# Side-chain replacements in an antibody Fv against a putative endonuclease

The target is a putative endonuclease from Bacteroidota, possibly one domain of it: MHTVYILFSEKLDRFYTGETTDLDKRIAFHMDSPANKFTAKAKDWKLFLQFQCECKPQALKIERHIKNMKSKTYIRNLLKYPEIIDKLKKEYPC

The starting Fv, numbered sequentially along each chain (H: heavy, L: light; target residues have no prefix): VH: QVQLVQSGAEVKKPGASVKVSCKASGYTFTSYFMHWVRQAPGQGLEWMGYILPSNGKAKYNEKFRGKATMTSDTSASTAYMELSSLRSDDTAVYYCARSLSVYQGMNYWGQGTTVTVSS VL: DIVMTQSPSTLSASVGDRVTITCKASQDIDSFLAWYQQKPGKAPKLLISDASFKGSGVPSRFSGSGSGTEFTLTISSLQPDDFATYFCQQSYSDSTTFGQGTKLEIK

The predicted pose of the binder on its target:
């Protein structure tokens, strides 16, 4: 299962976007490891949003698109307008 | 069309257990959180917890830890909530409800399942 | 837990009135606040999320406002279909909580 996920830190007031096949393992990695210098800055990361993709290339391209937007407003809009997720899946087909 | 259809009403004695089902249709079951909310007669809404079907992980309101067990069957697009050691004050309507994120309101609700616990 | 306190507990009003229901949070919850309408024997219906974002099919007379610790739901011109109980809900934490409810009754 190819998951795009977004974490939120209340402490930092920041979002982090990633891709994984094992969401629990990946979240634990972000909490316990200094390897990702961005997420290592806080210990209060919580899952904000996740969705399944049909293949790895789709998940990676959508993850990259969300990261490149660099916009808290865009990320909040994914909740308000879930059709954006559907449009991204159509734009980045398998 | 998003639908959440719950199992029928239950009458139980104190000490028994009950398992309520919530069958989802019209959306990707694994992409959404499934919440359980109870409402005692004449009372407000009380959040019990959620499950994320994609990983099978649940988060419980501490009041219900050890009392409620939330599970899901992704092949059947069905969420379950089991209550153990029932007491008369567990008499309530139990709702399943869906959200895209834990940071968002619950936009679709099941019809509710009435559980009555009486001796 | 984040405590959500609604006021008033009961509100009597007439068709055509402008009514306001208030919800206060025990801590800053940004805009992570939802409003629900519930009629007797029915499941709650989501009206507003993110403090002010109206859901699909929600009449224009409903509006939400606020941020931080204080939020309002306003019905600009009350209709007969609006007599119900209203709940707020904080979604700031993943241990979400509801307000105690406001019953809106016909005068």
């Amino acid at each position: 299962m190819h998951t795009v996920y977004i974490l939120f830190s209340e402490k930092l007031d920041r979002f982090y976007t990633g891709e994984t096949t094992d969401l629990d393992k990946r979240i634990a990695f972000h909490m316990d490891s200094p390897a990702n210098k961005f997420t290592a800055k806080a210990k209060d990361w919580k899952l904000f949003l996740q969705f399944q993709c049909e293949c790895k290339p789709q998940a990676l391209k959508i993850e990259r698109h969300i990261k490149n937007m660099k916009s808290k407003t865009y990320i909040r809009n994914l909740l308000k307008y879930p059709e954006i997720i559907d449009k991204l899946k159509k734009e980045y087909p398998c | 069309q998003v639908q959440l259809v719950q199992s029928g009403a239950e009458v139980k004695k104190p000490g028994a257990s009950v398992k309520v089902s919530c069958k989802a249709s019209g959306y990707t079951f694994t992409s959404y959180f499934m919440h359980w909310v109870r409402q005692a007669p004449g009372q407000g809404l009380e959040w019990m917890g959620y499950i994320l079907p994609s990983n099978g992980k649940a988060k419980y309101n501490e009041k219900f830890r050890g009392k409620a067990t939330m599970t899901s069957d992704t092949s059947a697009s069905t969420a379950y909530m089991e209550l153990s050691s029932l007491r008369s004050d567990d008499t309530a309507v139990y709702y399943c409800a869906r959200s895209l994120s834990v940071y968002q309101g619950m936009n679709y609700w099941g019809q509710g399942t009435t559980v009555t616990v009486s001796s | 837990d984040i405590v959500m306190t609604q006021s008033p507990s009961t509100l009597s009003a007439s068709v055509g009135d402008r009514v306001t229901i208030t919800c206060k949070a025990s801590q800053d919850i940004d805009s992570f606040l939802a409003w629900y309408q519930q009629k007797p024997g029915k499941a709650p219906k989501l009206l507003i999320s993110d403090a002010s974002f109206k859901g699909s099919g929600v009449p224009s007379r409903f509006s939400g406002s606020g941020s931080g610790t204080e939020f309002t739901l306003t019905i600009s011109s009350l209709q007969p279909d609006d007599f119900a109980t209203y709940f707020c809900q904080q979604s700031y934490s993943d241990s979400t909580t509801f307000g105690q409810g406001t019953k809106l009754e016909i005068k």

Every structure and effect on binding described here comes from computation, not experiment.

## Variant 1

Does H:p.Thr30Trp/H:p.Ser31Tyr/H:p.Leu100Met/H:p.Tyr103Thr improve recognition of the target? No, predicted recognition worsens, so the starting Fv remains the working design.

Originally, the backbones of H:Thr30 and H:Ser31 hydrogen-bond to Gln50, H:Leu100 rests against Leu49 and Leu79, and H:Tyr103 meets Phe8 and Phe48. Losing that aromatic packing may hurt, but the variant cannot be placed reliably.

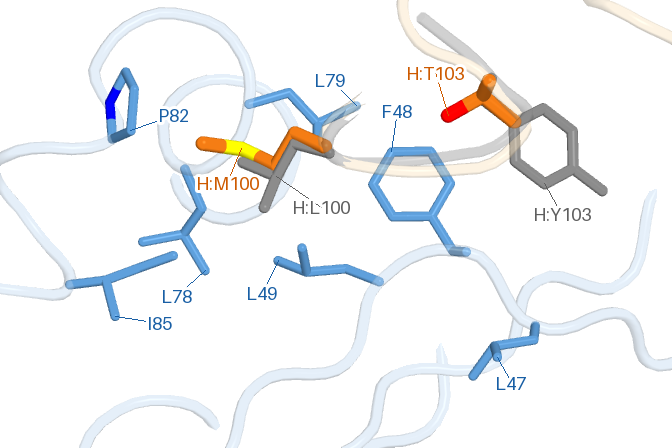
H:p.Leu100Met/H:p.Tyr103Thr is overlaid on the earlier pose, with old side chains gray, new ones orange and target residues, including Phe48, Leu49 and Leu79, blue. The close-ups each come from a single predicted structure, whose polar contacts are dashed; the discussion ignores those that don't recur across predictions.

## Variant 2

Does H:p.Phe33Leu/H:p.Asn55Phe/H:p.Tyr103Ile compromise binding relative to the working design? Yes, predicted binding suffers.

The replacements remove the H:Phe33 ring from Leu47, the H:Tyr103 ring from Phe8 and Phe48, and the H:Asn55 amide that hydrogen-bonds to Asp24. Any of these losses could matter, and the new contacts are uncertain.

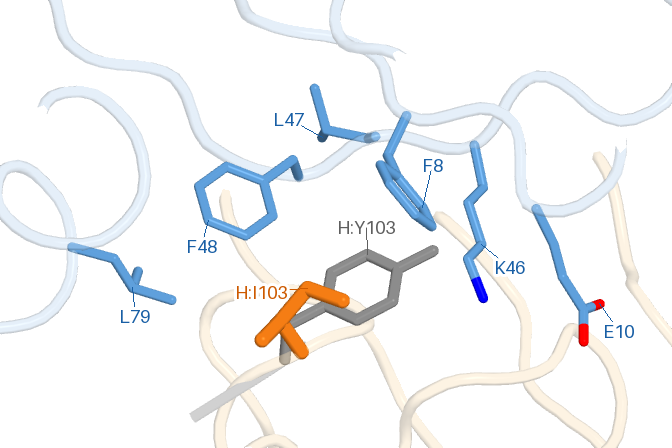
H:p.Tyr103Ile is shown with target Phe8, Glu10 and Phe48.

## Variant 3

Could you say whether L:p.Phe53Val is a favourable change for binding? No, it is predicted to be unfavourable.

L:Phe53, in CDR-L2, lies against Lys80 and Tyr81. No dependable pose emerges for valine, which may be too short to cover the lysine's hydrocarbon stem and the tyrosine ring.

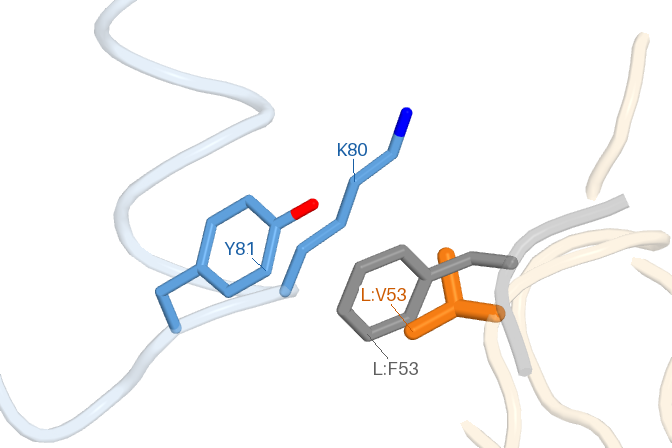
L:p.Phe53Val is shown with target Lys80 and Tyr81.

## Variant 4

Will H:p.Asn55Ser let the binder engage the target more strongly? No, about as strongly in the model, and asparagine stays.

In CDR-H2, H:Asn55 touches and hydrogen-bonds to Asp24, whereas the shorter serine only grazes it. This suggests that the bond contributes little, perhaps because water can serve as a substitute partner.

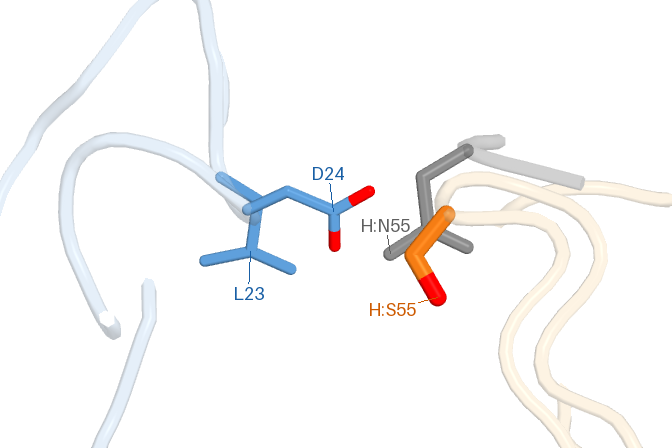
H:p.Asn55Ser is shown with target Leu23 and Asp24.

## Variant 5

Does H:p.Leu52His/L:p.Asp30Trp/L:p.Phe53Asp confer better recognition? No, computed recognition declines.

H:Leu52 only brushes Leu47 and Gln50, but L:Asp30 forms a salt bridge with Arg76 that tryptophan cannot make. L:Asp53 also gives up the ring beside Lys80 and Tyr81. Both losses are plausible causes, though the new arrangement is unresolved.

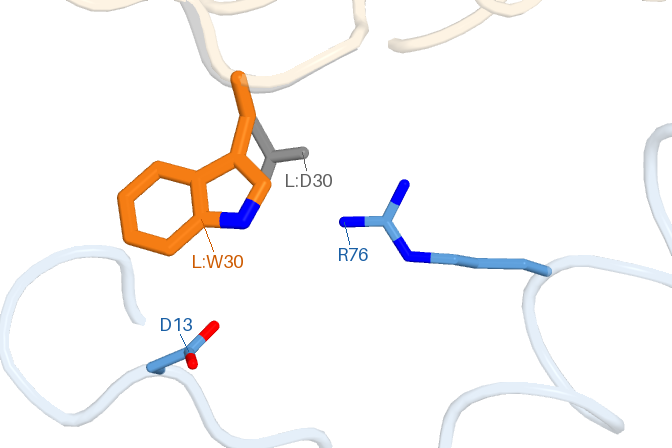
L:p.Asp30Trp is overlaid on the earlier pose near target Asp13 and Arg76.

## Variant 6

Does L:p.Ser31Phe/L:p.Phe32Ile/L:p.Phe53Trp/L:p.Asp94Leu compromise binding? Yes, it is predicted to.

Beforehand, L:Ser31 hydrogen-bonds to Arg76, L:Phe32 sits against Phe48 and Arg76, L:Phe53 meets Lys80 and Tyr81, and L:Asp94 scarcely reaches Lys46. Removing a hydroxyl and a ring around Arg76 may be costly, but there is no trustworthy pose to confirm it.

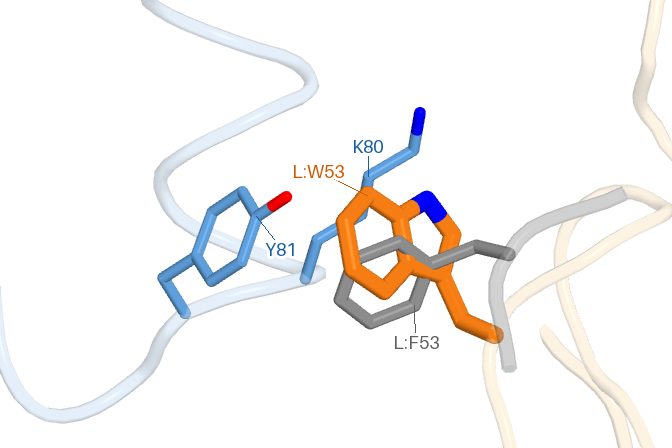
L:p.Phe53Trp is shown with target Lys80 and Tyr81.

## Variant 7

Is H:p.Leu52Phe/H:p.Tyr103Ser/L:p.Ser31Thr a favourable change? No, the prediction is unfavourable.

H:Leu52 has little contact to lose, and L:Thr31 keeps a hydroxyl that might still reach Arg76. H:Ser103, however, is probably too small to span Phe8 and Phe48 as tyrosine does. With three replacements and uncertain geometry, that explanation is tentative.

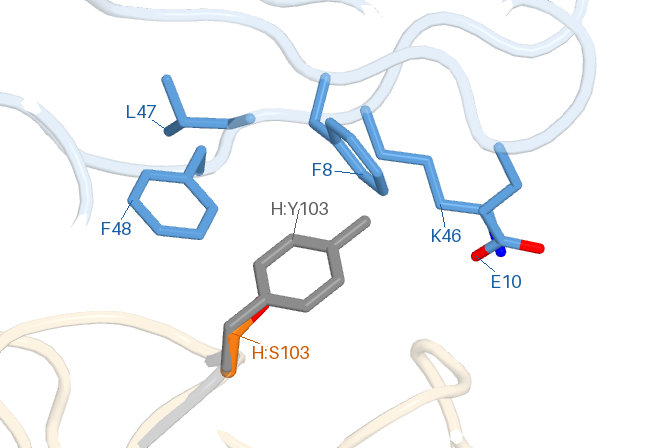
H:p.Tyr103Ser is overlaid on the earlier pose near target Phe8, Glu10 and Phe48.

## Variant 8

Will H:p.Ser101Asp/H:p.Tyr103Phe/H:p.Gln104Lys strengthen engagement? No, modelled engagement is weaker.

In CDR-H3, H:Ser101 and H:Gln104 hydrogen-bond to the backbones of Phe48 and Leu79, respectively, and both lean on Leu79. Charged groups may be poorly tolerated beside that leucine, while H:Phe103 keeps its ring but lacks the hydroxyl. The new contacts cannot be assigned.

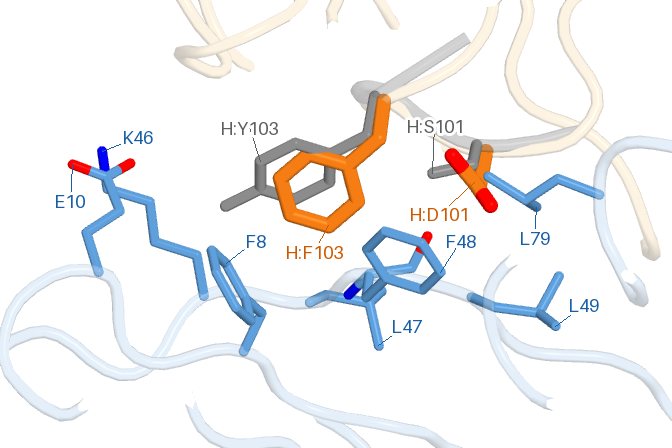
H:p.Ser101Asp/H:p.Tyr103Phe is overlaid on the earlier pose near target Phe8, Phe48 and Leu79.

## Variant 9

Does H:p.Leu100Arg/L:p.Phe32Trp/L:p.Ser52Asp improve recognition? Yes, predicted recognition improves, and this becomes the working design.

H:Arg100 keeps leucine's contacts with Leu49 and Leu79, reaches Pro82, and hydrogen-bonds to the backbones of Leu78 and Leu79. Arginine plausibly suits this site because its stem can pack while its tip donates hydrogen bonds.

L:Trp32 meets Phe48 and Arg76 as phenylalanine does, with a broader ring system. Neither L:Ser52 nor L:Asp52 makes lasting contact. Elsewhere, H:Ser54 gains a hydrogen bond to Gln50. No single replacement can take the credit.

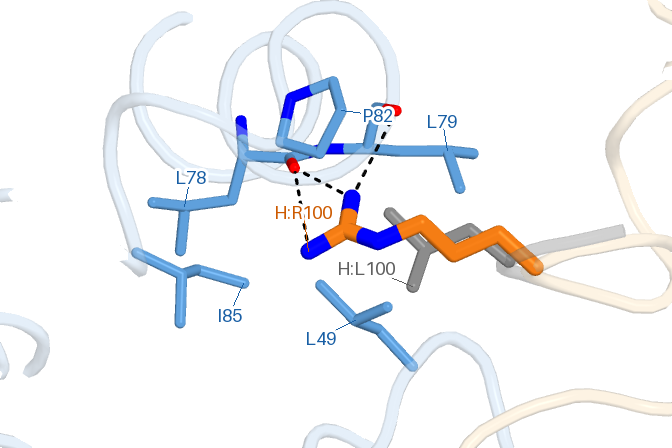
H:p.Leu100Arg is shown with target Leu49, Leu78, Leu79 and Pro82.

## Variant 10

Does L:p.Trp32Asp compromise binding relative to the working design? Yes, predicted binding is far worse.

Tryptophan offers a flat surface to Phe48 and Arg76. Aspartate could in principle pair with the arginine, but it yields no reliable pose. The site appears to value broad packing over an opposite charge.

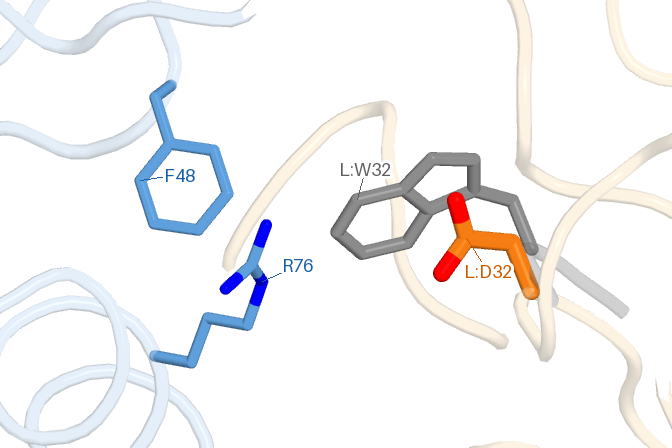
L:p.Trp32Asp is shown with target Phe48 and Arg76.

## Variant 11

Would you call L:p.Phe53Glu a favourable change? No, it is computed to be strongly unfavourable.

Glutamate removes the ring lying on Lys80 and Tyr81, and its own placement is unclear. Any attraction to the lysine apparently fails to repay the lost nonpolar surface.

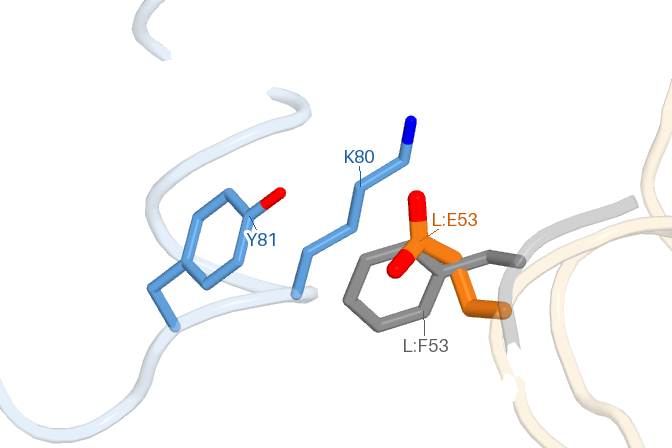
L:p.Phe53Glu is shown with target Lys80 and Tyr81.

## Variant 12

Will H:p.Arg100Val let the binder engage more strongly? No, it is expected to engage far less strongly.

Arginine stretches across Leu49, Leu79 and Pro82 and bonds to the target backbone. Valine's short side chain offers neither that reach nor those hydrogen bonds. Although the pose is doubtful, the result suggests that hydrophobicity alone is insufficient here.

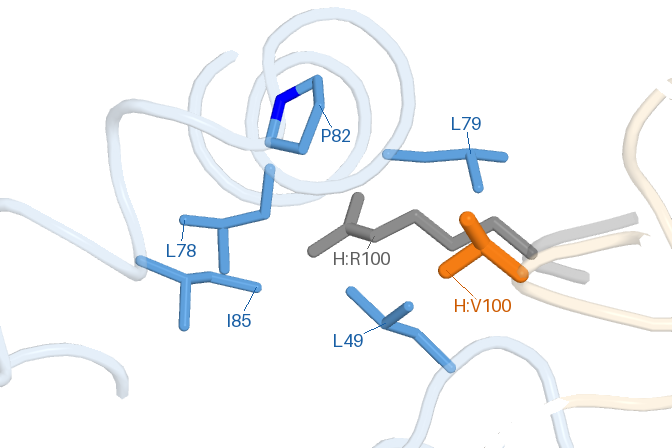
H:p.Arg100Val is overlaid on the earlier pose near target Leu49, Leu79 and Pro82.

## Variant 13

Does H:p.Asn55Thr/H:p.Ser101Leu/L:p.Phe53Tyr confer improved recognition? No, modelled recognition worsens sharply.

H:Leu101 adds bulk beside Leu79 and lacks serine's hydroxyl for bonding to the Phe48 backbone. That makes it a likely contributor, but H:Thr55 near Asp24 and L:Tyr53 near Lys80 and Tyr81 may also matter. No convincing pose separates these possibilities.

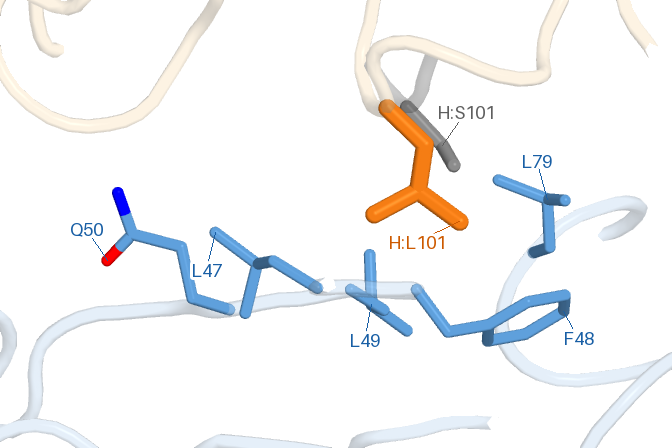
H:p.Ser101Leu is overlaid on the earlier pose near target Phe48, Leu49 and Leu79.

## Variant 14

Does H:p.Thr28Leu compromise binding? No, it is a predicted improvement and joins the working design.

Neither residue at this CDR-H1 position touches the target consistently. Elsewhere, H:Tyr103 gains packing and a hydrogen bond with Glu10, plus a backbone hydrogen bond to Arg76. Meanwhile, H:Ser54 loses its bond to Gln50, and H:Arg100 loses its bonds to Leu78 and Leu79. These mixed shifts do not clearly explain the gain.

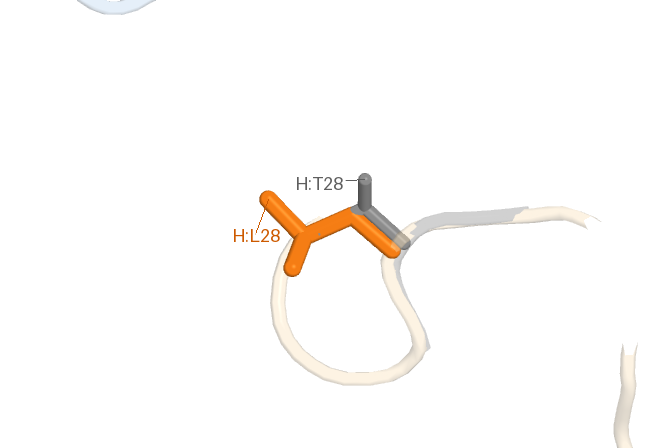
H:p.Thr28Leu is shown with the old binder overlaid on the new pose and no target residue close enough to draw.

## Variant 15

Is H:p.Leu52Ile favourable for binding the target? Yes, the prediction is favourable, and it is carried forward.

Leucine skims Leu47 and Gln50, while isoleucine makes no persistent contact. Branching nearer the backbone might influence the shape of CDR-H2, but the contacts leave the gain unexplained.

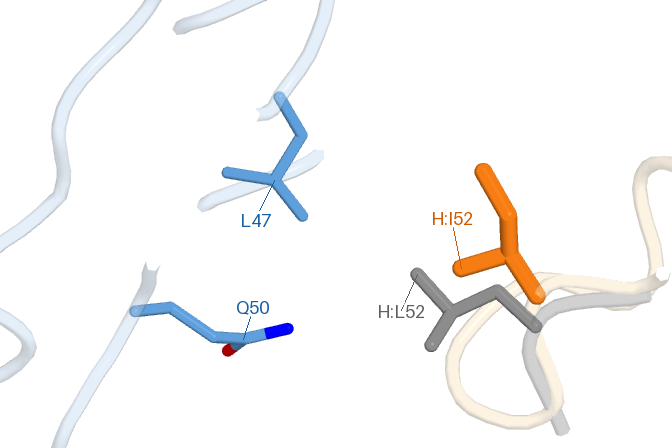
H:p.Leu52Ile is shown with target Leu47 and Gln50.

## Variant 16

Will H:p.Val102Ile/L:p.Phe53Ile/L:p.Tyr92Arg/L:p.Asp94Ser let the binder engage more strongly? Yes, more strongly in the model, and all four are kept.

L:Arg92 preserves tyrosine's packing against Phe8, turns a hydrogen bond with Asp13 into a salt bridge, and bonds to the Glu10 backbone. L:Ser94 trades aspartate's salt bridge with Lys46 for packing. It also replaces a like-charge encounter with Glu10 by a hydrogen bond, while keeping its backbone bond there.

H:Val102 hardly reaches Leu47, whereas H:Ile102 settles against Lys46. L:Ile53 retains the contacts with Lys80 and Tyr81. Better charge matching may explain the gain, but no replacement is tested separately.

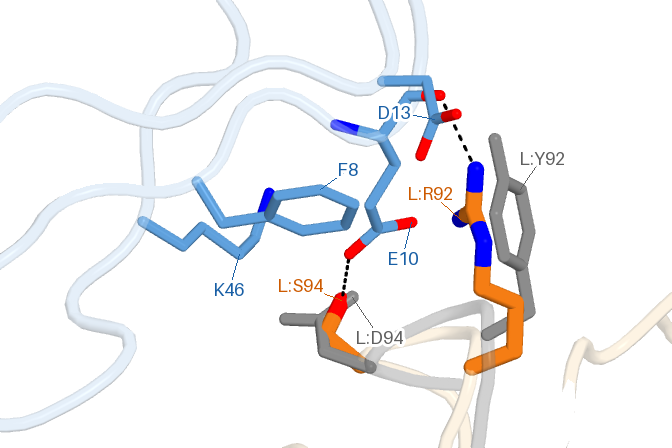
L:p.Tyr92Arg/L:p.Asp94Ser is shown with target Phe8, Glu10, Asp13 and Lys46.

## What does this target want from a binder?

The best design is variant 16, which also carries the replacements of variants 9, 14 and 15. It has a confidently modelled interface and is predicted to bind far better than the start.

Its sequence: VH: QVQLVQSGAEVKKPGASVKVSCKASGYLFTSYFMHWVRQAPGQGLEWMGYIIPSNGKAKYNEKFRGKATMTSDTSASTAYMELSSLRSDDTAVYYCARSRSIYQGMNYWGQGTTVTVSS VL: DIVMTQSPSTLSASVGDRVTITCKASQDIDSWLAWYQQKPGKAPKLLISDADIKGSGVPSRFSGSGSGTEFTLTISSLQPDDFATYFCQQSRSSSTTFGQGTKLEIK

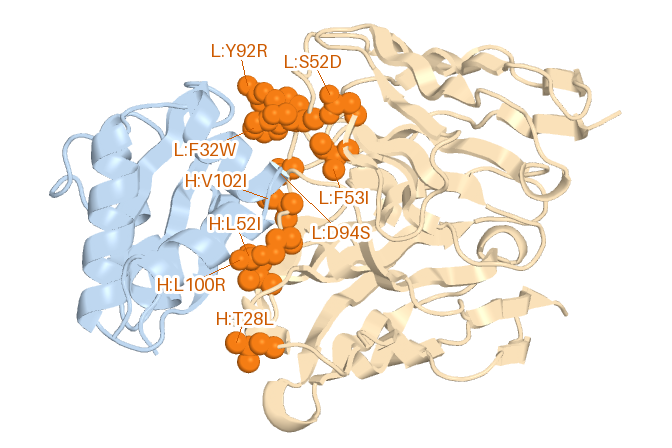
The final complex shows the target in pale blue, the binder in pale orange and side chains that differ from the start as orange spheres.

In CDR-H3, the predictions favour a long side chain with a hydrogen-bonding tip over Leu49 and Leu79: H:Arg100, which now bonds to the Gln50 backbone. Neutral, polar H:Ser101 and H:Gln104 also hold the target backbone, and aromatic H:Tyr103 covers Phe8 and Phe48, though these three are tested only in combinations.

On the light chain, they favour a broad aromatic, L:Trp32, against Phe48 and Arg76, and a nonpolar residue larger than valine, L:Phe53 or L:Ile53, against Lys80 and Tyr81. The best model keeps acidic L:Asp30 paired with Arg76, and meets Asp13 and Glu10 with basic L:Arg92 and neutral L:Ser94.

The predictions argue most clearly against shortening H:Arg100 to valine and against acids at L:32 or L:53, even though a positive target residue lies beside each.